Student: The target is a DUF4351 domain-containing protein from Alcaligenaceae.

Target sequence: MSYVTSVERVRLKREREEGKVEGRAEGKAEGKTEGFAALLSTLIARKFGVLPDWAKVRLVAADDVTLNRWAEQILDAQCIEDVFK

Starting nanobody, numbered sequentially: EVQLVESGGGLVQPGGSLRLSCAASDYILRNATPGWYRQAPGKGREFVAAIFSGGYTIYADSVKGRFTISRDNSKNTVYLQMNSLRAEDTAVYYCAATRRGRRSKIYWGQGTQVTVSS

Predicted starting complex, target first:
């Protein structure tokens, strides 16, 4: 077995493991954002009562940038519409 | 490649029940928010229900108390139990899953027909 072959095998194994780690990190980040969406939905409902259907649709579909903006706005919101501006 | 496949639609009388299933072709549902939408003839698609990974559920006002969304992570499947069906529940029902993170994307199934008719 040549030295070059052994180095190539180690590098390919590392590349496969790095790809698995990156995939797990992306899945973990997506799960944290999904959990954040659930928490934010709960907090908005507790502050303003029953969520109207339009708000439910937005909370289910929102990405992490949008969810973060709404989380900042909830503290200053005087009505549910203020959260989603 | 992500695919969502609905099943369980059909014809049912008012007051009847149906259970819809949505199976994912990969593990998308582990980190996504699955839900159900419906579209009646000549109308836009409307939200029905969603379930978050922690078990928190959200329902449209029109179905709350009659429909129950649930998930089975071991089968990568989400369900919609529909009880006390009414004529206005007649629609094509679509499974959807919202995947979040750096880019948000909603994956859609092809739909299953539910017809409530006497």
């Amino acid at each position: 077995m040549s030295y070059v072959t052994s180095v190539e095998r180690v590098r390919l194994k590392r590349e496969r493991e790095e790809g698995k780690v990156e995939g797990r990190a992306e899945g973990k980040a997506e799960g944290k954002t999904e959990g954040f969406a659930a928490l934010l939905s709960t907090l908005i409902a507790r502050k303003f009562g029953v969520l109207p259907d339009w708000a439910k649709v937005r909370l289910v579909a929102a990405d992490d940038v949008t969810l973060n903006r709404w989380a900042e706005q909830i503290l200053d919101a005087q009505c549910i519409e203020d959260v989603f501006k | 490649e992500v695919q969502l496949v609905e099943s369980g639609g059909g014809l049912v009388q008012p007051g009847g029940s149906l259970r819809l299933s949505c199976a994912a072709s990969d593990y998308i549902l582990r980190n996504a928010t699955p839900g159900w939408y419906r579209q009646a003839p000549g109308k836009g698609r409307e939200f029905v229900a969603a379930i978050f990974s922690g078990g928190y559920t959200i329902y449209a006002d029109s179905v709350k108390g009659r429909f129950t969304i649930s998930r089975d992570n071991s089968k990568n499947t989400v369900y919609l139990q529909m009880n006390s069906l009414r004529a206005e529940d007649t629609a094509v029902y679509y499974c959807a899953a919202t995947r979040r993170g750096r880019r948000s994307k909603i994956y859609w199934g092809q739909g299953t027909q539910v017809t409530v008719s006497s």

Tutor: All structures and binding outcomes here are predictions, with no measurements behind them.

Student: The first trial is Ala32Tyr/Phe52His. Ala32 in CDR1 grazes target Glu34, and Phe52 in CDR2 rests against target Glu34, Ala37 and Ala38. Is the variant a tighter or looser binder?

Tutor: Much looser, by prediction, with no reliable placement on the target. Histidine may cover those alanines poorly, or tyrosine may crowd its loop.

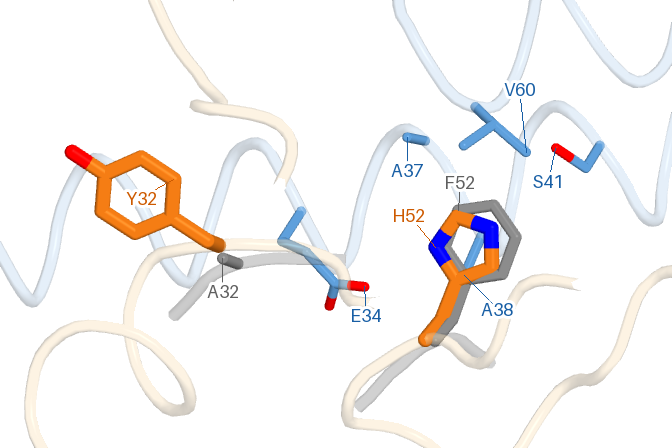
Phe52His/Ala32Tyr overlaid on the earlier pose near target Glu34, Ala37 and Ala38, with old side chains gray, new ones orange and target residues blue. Each close-up shows one of several predicted models, with close polar atoms joined by dashes; the discussion ignores those that don't recur across predictions.

Student: Next is Thr33Val/Ser53Arg/Tyr56Phe. Thr33 and Ser53 hydrogen-bond to target Glu34, and Tyr56 touches target Ser41. True or false: this outperforms the starting design.

Tutor: True, as predicted, and all three carry forward. The pose shifts: Val33 meets target Val60, Arg53 meets target Glu30, and Phe56 covers target Glu34 and Ala38. The binder's backbone at 54 to 56 now hydrogen-bonds to Glu34. Added nonpolar contact and a positive charge beside glutamates may both help.

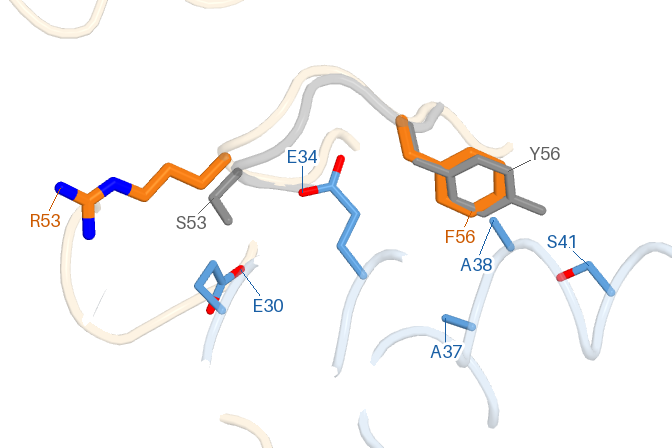
Tyr56Phe/Ser53Arg near target Glu30, Glu34 and Ala38, with the old binder overlaid on the new pose.

Student: Would Phe52Trp/Arg53Pro/Gly55Tyr mature affinity? Phe52 touches target Glu34, Ala37 and Val60, Arg53 touches target Glu30, and Gly55's backbone bonds to Glu34.

Tutor: No, it erodes predicted affinity. Trp52 and Tyr55 keep the old contacts, but Pro53 only brushes Glu34, and some CDR3 contacts with target Val60 and Ala61 disappear. Losing arginine's reach and charge may contribute.

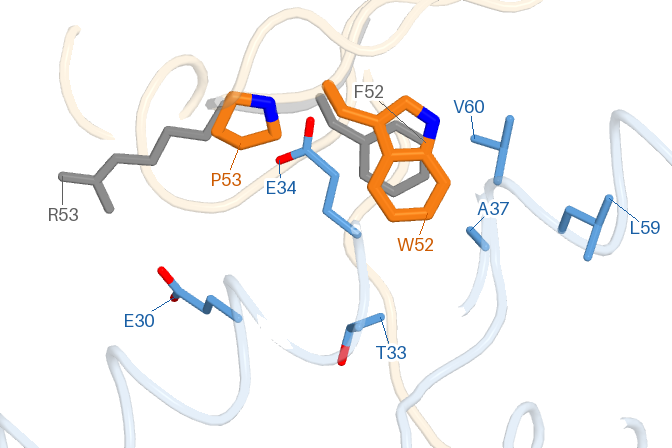
Phe52Trp/Arg53Pro near target Glu30, Glu34, Ala37 and Val60.

Student: How is binding affected by Ala50Thr/Phe56Met? Ala50 sits against target Val60, and Phe56 against target Glu34 and Ala38.

Tutor: Very negatively in the prediction, which leaves the pose uncertain. Branched threonine may crowd Val60, or flexible methionine may be a poor substitute for a flat ring.

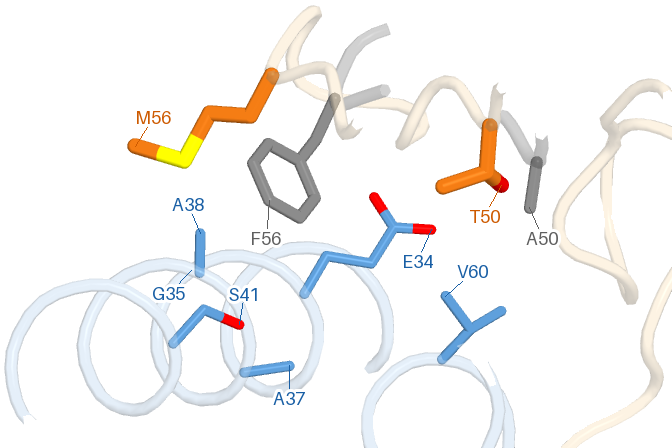
Phe56Met/Ala50Thr near target Glu34, Ala38 and Val60.

Student: Phe56Pro/Tyr59Ser changes that same ring, plus Tyr59, whose backbone bonds to target Lys56. Tighter or looser than the best design so far?

Tutor: Far looser, as modelled. Ser59 keeps the bond and Pro56 still touches target Ala38, but the backbone bonds from 54 to 56 to target Glu34 vanish. Proline lacks an amide hydrogen and restricts the backbone, which probably disturbs this turn.

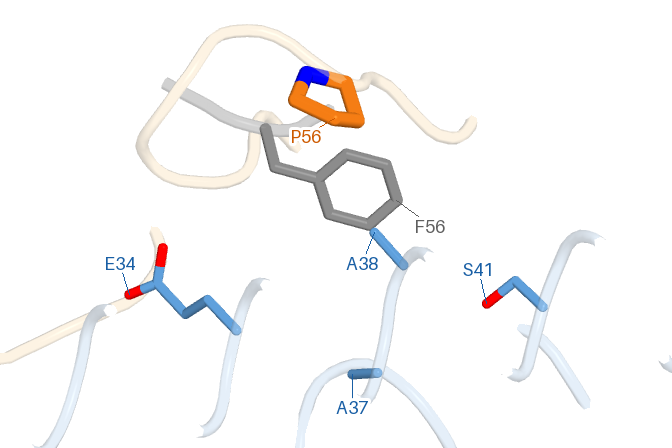
Phe56Pro near target Glu34, Ala37 and Ala38.

Student: In Phe52Tyr/Ile58Gln, the old Phe52 touches target Glu34, Ala37 and Val60, and Ile58 touches target Lys56. True or false: this beats the best design so far.

Tutor: True, the prediction improves, and both mutations stay. Tyr52 adds target Ala38, while Gln58 still meets Lys56. Binder Asn31 and Arg53 gain bonds to the backbone of target Gly27. Tyrosine may help by keeping the ring while adding a polar tip, though neither mutation is isolated.

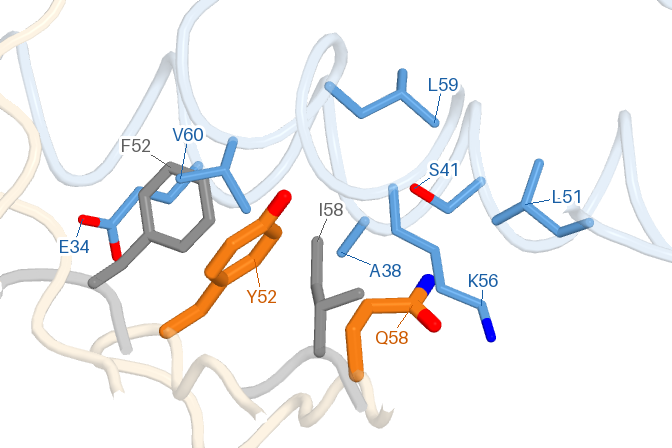
Phe52Tyr/Ile58Gln near target Glu34, Ala38, Lys56 and Val60.

Student: Is Val33Arg/Ala50Lys/Tyr59His affinity-maturing? Val33 contacts target Glu34 and Val60, Ala50 grazes Val60, and Tyr59 has its backbone bond to target Lys56.

Tutor: No, computed affinity falls sharply, and no dependable pose emerges. Long, charged side chains probably fit badly against nonpolar Val60, even with a glutamate nearby.

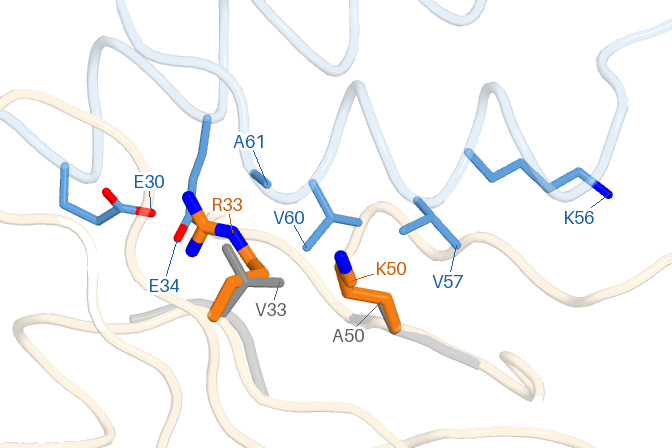
Val33Arg/Ala50Lys overlaid on the earlier pose near target Glu34 and Val60.

Student: What does Arg53Pro/Phe56Ala do to binding? Arg53 lies along target Gly27, Gly31 and Glu34, and Phe56 meets target Ala38 and Ser41.

Tutor: It is expected to harm it badly, and the binder cannot be placed with confidence. Both replacements are much smaller, so CDR2 likely loses much of its hold on this helix.

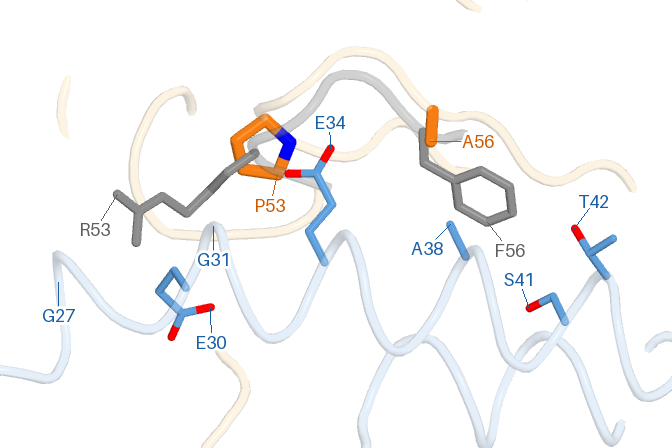
Arg53Pro/Phe56Ala near target Gly27, Gly31, Glu34, Ala38 and Ser41.

Student: Now Asn31Leu/Arg100Ile. Asn31 bonds to target Gly27. Arg100, in CDR3, forms a salt bridge with target Glu30, touches target Thr33 and Ala61, and bonds to the backbone of target Leu59, Val60 and Ala62. Tighter or looser?

Tutor: Predicted to be much looser. The pose shifts, Leu31 meets target Glu22, and Ile100 touches only Ala61 and Ala62. A hydrocarbon side chain cannot supply arginine's charge or hydrogen bonds, which is a likely cost.

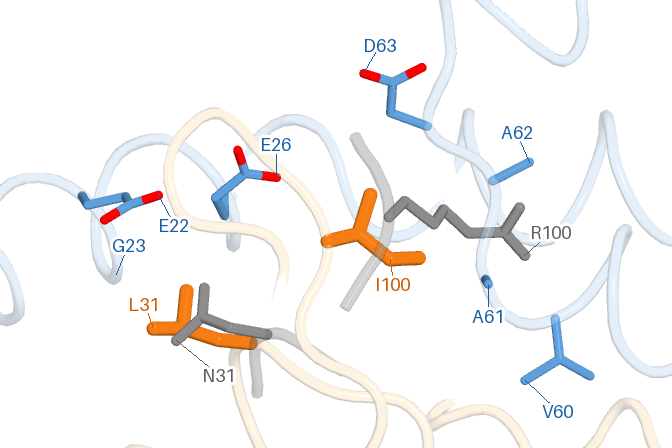
Arg100Ile/Asn31Leu near target Glu22, Ala61 and Ala62.

Student: Take Tyr52Lys/Arg102Tyr. Tyr52 covers target Glu34, Ala37, Ala38 and Val60, while Arg102 just brushes target Asp63. True or false: this outperforms the best design so far.

Tutor: False, it is predicted to underperform heavily, with no trustworthy pose. Lysine could complement Glu34, but it probably cannot replace a ring across this mostly nonpolar patch.

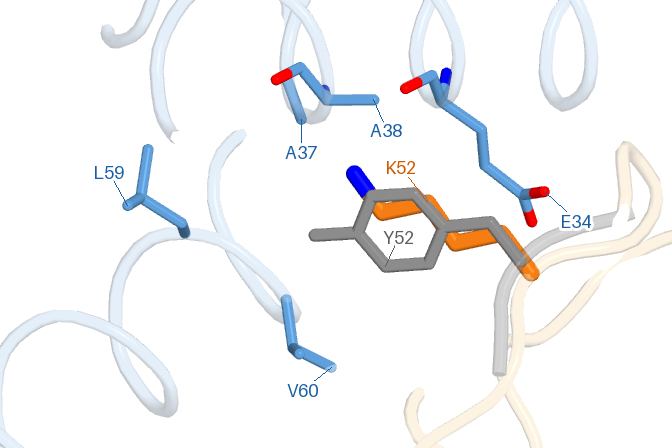
Tyr52Lys overlaid on the earlier pose near target Glu34, Ala37, Ala38 and Val60.

Student: Would Tyr52Phe/Arg99Leu mature affinity? It changes that same ring and Arg99, which forms a salt bridge with target Glu26.

Tutor: No, modelled affinity drops. Phe52 loses target Ala38, and Leu99 finds no stable partner. The missing hydroxyl, the missing charge pair or both could be responsible.

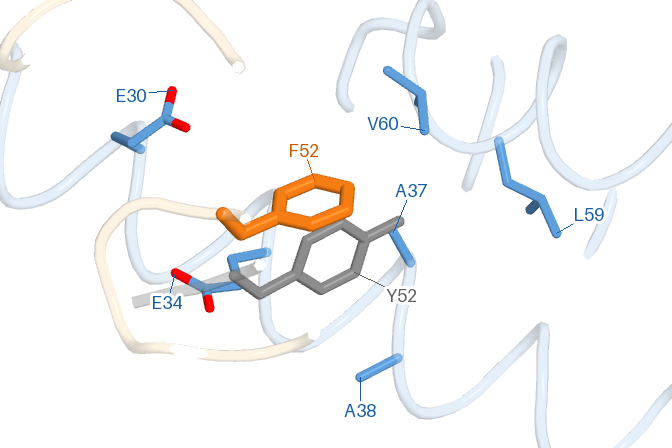
Tyr52Phe near target Glu34, Ala37, Ala38 and Val60.

Student: How does binding respond to Ala32Asn/Thr98Asn? Ala32 skims target Glu30 and Glu34, and Thr98 rests on target Val60 and Ala61.

Tutor: The predicted response is strongly negative. Asn32 makes no lasting contact, and Asn98 keeps Val60 but loses Ala61. Threonine's methyl group may suit that nonpolar spot better than an amide.

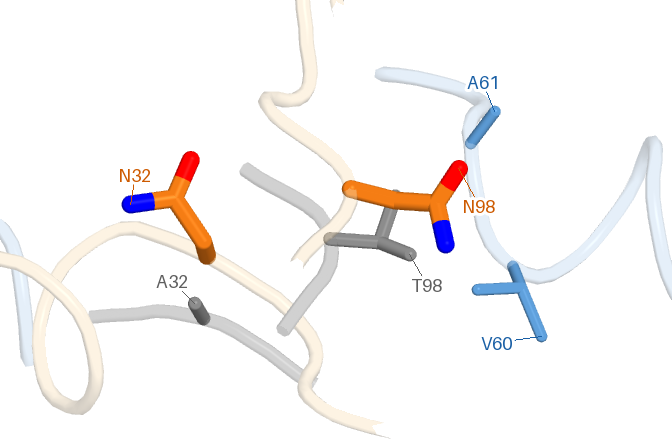
Thr98Asn/Ala32Asn near target Val60 and Ala61.

Student: Then Arg30Ser/Tyr59Gln/Arg100Val. Arg30 grazes target Gly27 and Glu30, Tyr59's backbone bonds to target Lys56, and Arg100 links Glu30 to the target backbone around Val60. Tighter or looser?

Tutor: Far looser, computationally. Ser30 and Gln59 behave like their predecessors, but Val100 retains only target Ala61 and Ala62. As with isoleucine, losing arginine's polar network is the likeliest explanation.

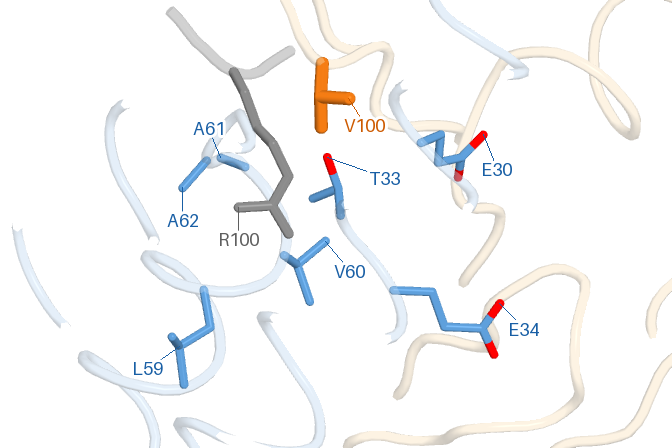
Arg100Val near target Glu30, Leu59, Val60, Ala61 and Ala62.

Student: In Asn31Asp/Tyr59Leu/Arg99Ser, the old residues bond to target Gly27, Lys56 and Glu26, respectively. True or false: the variant beats the best design so far.

Tutor: False, it falls far behind in predicted binding. Leu59 keeps the backbone bond, but Ser99 loses the salt bridge, and Asp31 only skims the helix around target Glu26 and Glu30. Adding negative charge and removing positive charge probably suits this acidic stretch poorly.

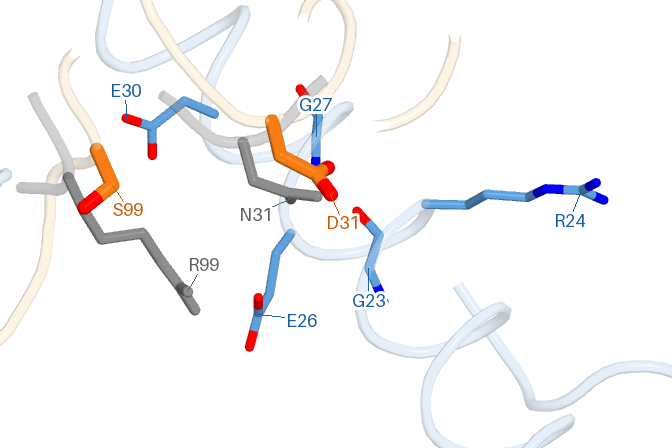
Asn31Asp/Arg99Ser near target Glu26, Gly27 and Glu30.

Student: Is Asn31Asp/Tyr52His affinity-maturing? Asn31 bonds to target Gly27, and Tyr52 spans target Glu34, Ala37, Ala38 and Val60.

Tutor: No, expected affinity declines. The pose shifts, Asp31 has no steady partner, and His52 touches only Glu34. The smaller, more polar ring seems to leave the nonpolar patch uncovered, and aspartate may be repelled by nearby glutamates.

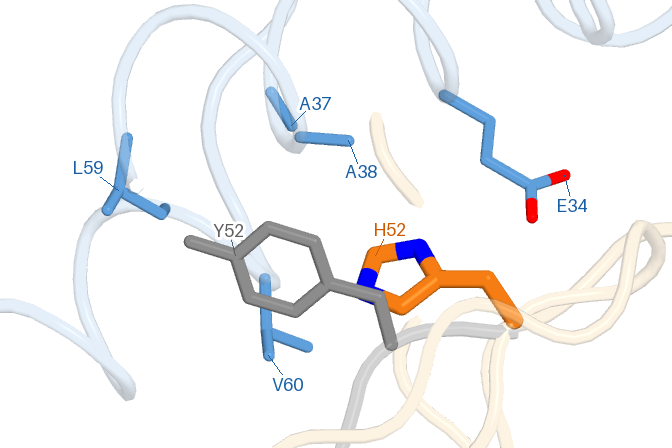
Tyr52His near target Glu34, Ala37, Ala38 and Val60.

Student: How is binding affected by Tyr27Phe/Arg53Gly/Gly101Asn? Tyr27 grazes target Glu26, Arg53 runs along target Gly27, Gly31 and Glu34, and Gly101 brushes target Ala61 and Asp63.

Tutor: Very negatively, according to the prediction. Phe27 has no stable contact, Gly53 only skims Glu34, and Asn101 lightly touches target Glu26 and Thr33. Target glycines leave room for a long side chain to lie against the helix, so removing Arg53 probably leaves a gap.

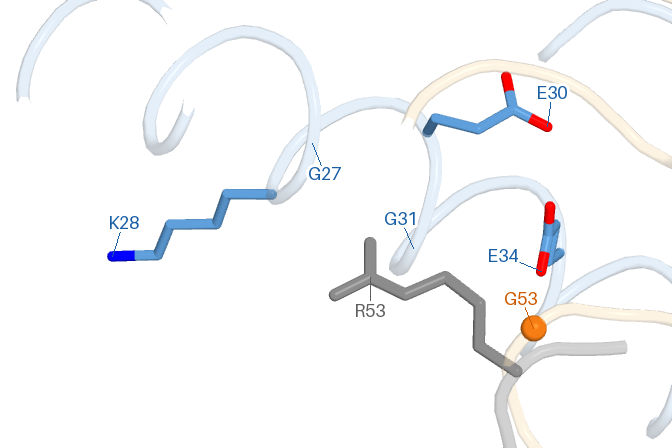
Arg53Gly near target Gly27, Gly31 and Glu34.

Student: And Ala32Leu/Gln58Leu? Ala32 skims target Glu30 and Glu34, and Gln58 lies against target Lys56. Tighter or looser than the best design so far?

Tutor: Tighter, by prediction, so both are kept. Leu58 stays against Lys56, perhaps suiting its hydrocarbon stem, while Leu32 has no steady target contact. Binder Tyr52 gains a bond to target Leu59's backbone but loses target Ala38, and binder Asn31 loses its bond to target Gly27. Similar rearrangements appear in losing variants, so the contacts do not fully explain the gain.

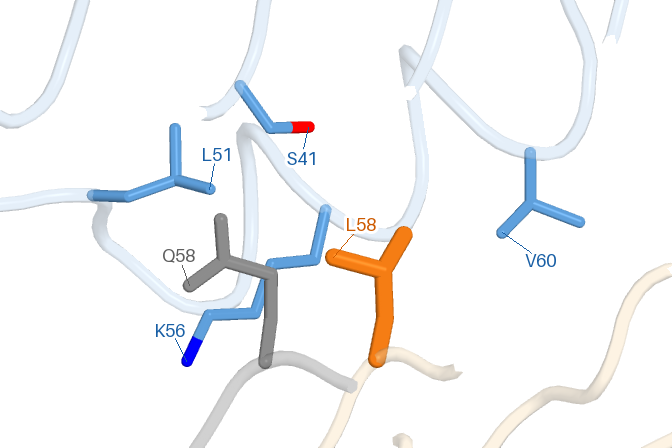
Gln58Leu near target Ser41, Leu51, Lys56 and Val60.

Student: Which design is best overall?

Tutor: That one, carrying Ala32Leu/Thr33Val/Phe52Tyr/Ser53Arg/Tyr56Phe/Ile58Leu. Its modelled interface is confident, and it is predicted to bind far better than the starting design.

Final sequence: EVQLVESGGGLVQPGGSLRLSCAASDYILRNLVPGWYRQAPGKGREFVAAIYRGGFTLYADSVKGRFTISRDNSKNTVYLQMNSLRAEDTAVYYCAATRRGRRSKIYWGQGTQVTVSS

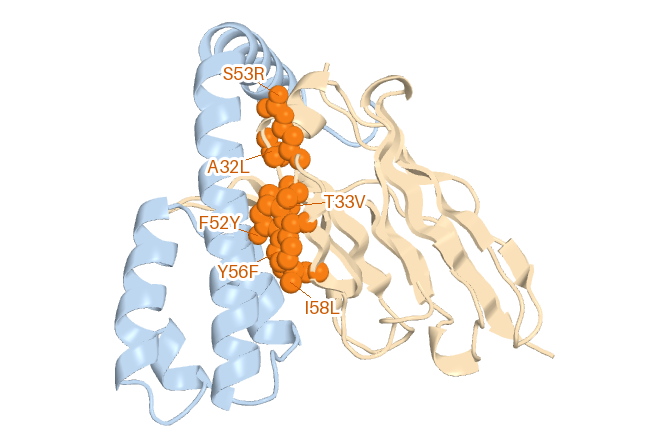
The whole final complex, with the target pale blue, the binder pale orange and side chains that differ from the start as orange spheres.

Student: So what does this target want from a binder?

Tutor: The predictions favor aromatic rings at binder positions 52 and 56, here tyrosine and phenylalanine, over target Glu34, Ala37 and Ala38, with the turn between them offering backbone hydrogen bonds to Glu34. They favor arginine at 53 and 100 beside target Glu30, and positive charge at 99 may help too.

Around target Val60 and Ala61, they favor compact side chains with nonpolar surface, like binder Val33, Ala50 and Thr98. Target Lys56 is held by binder Phe47, Leu58, the backbone of Tyr59 and a salt bridge from Asp61.

They disfavor proline in the CDR2 turn, histidine or lysine at 52, loss of the ring at 56, aliphatic replacements for Arg100, long charged residues facing Val60, and aspartate at 31. Every trial combines mutations, so each preference for a single position remains an inference.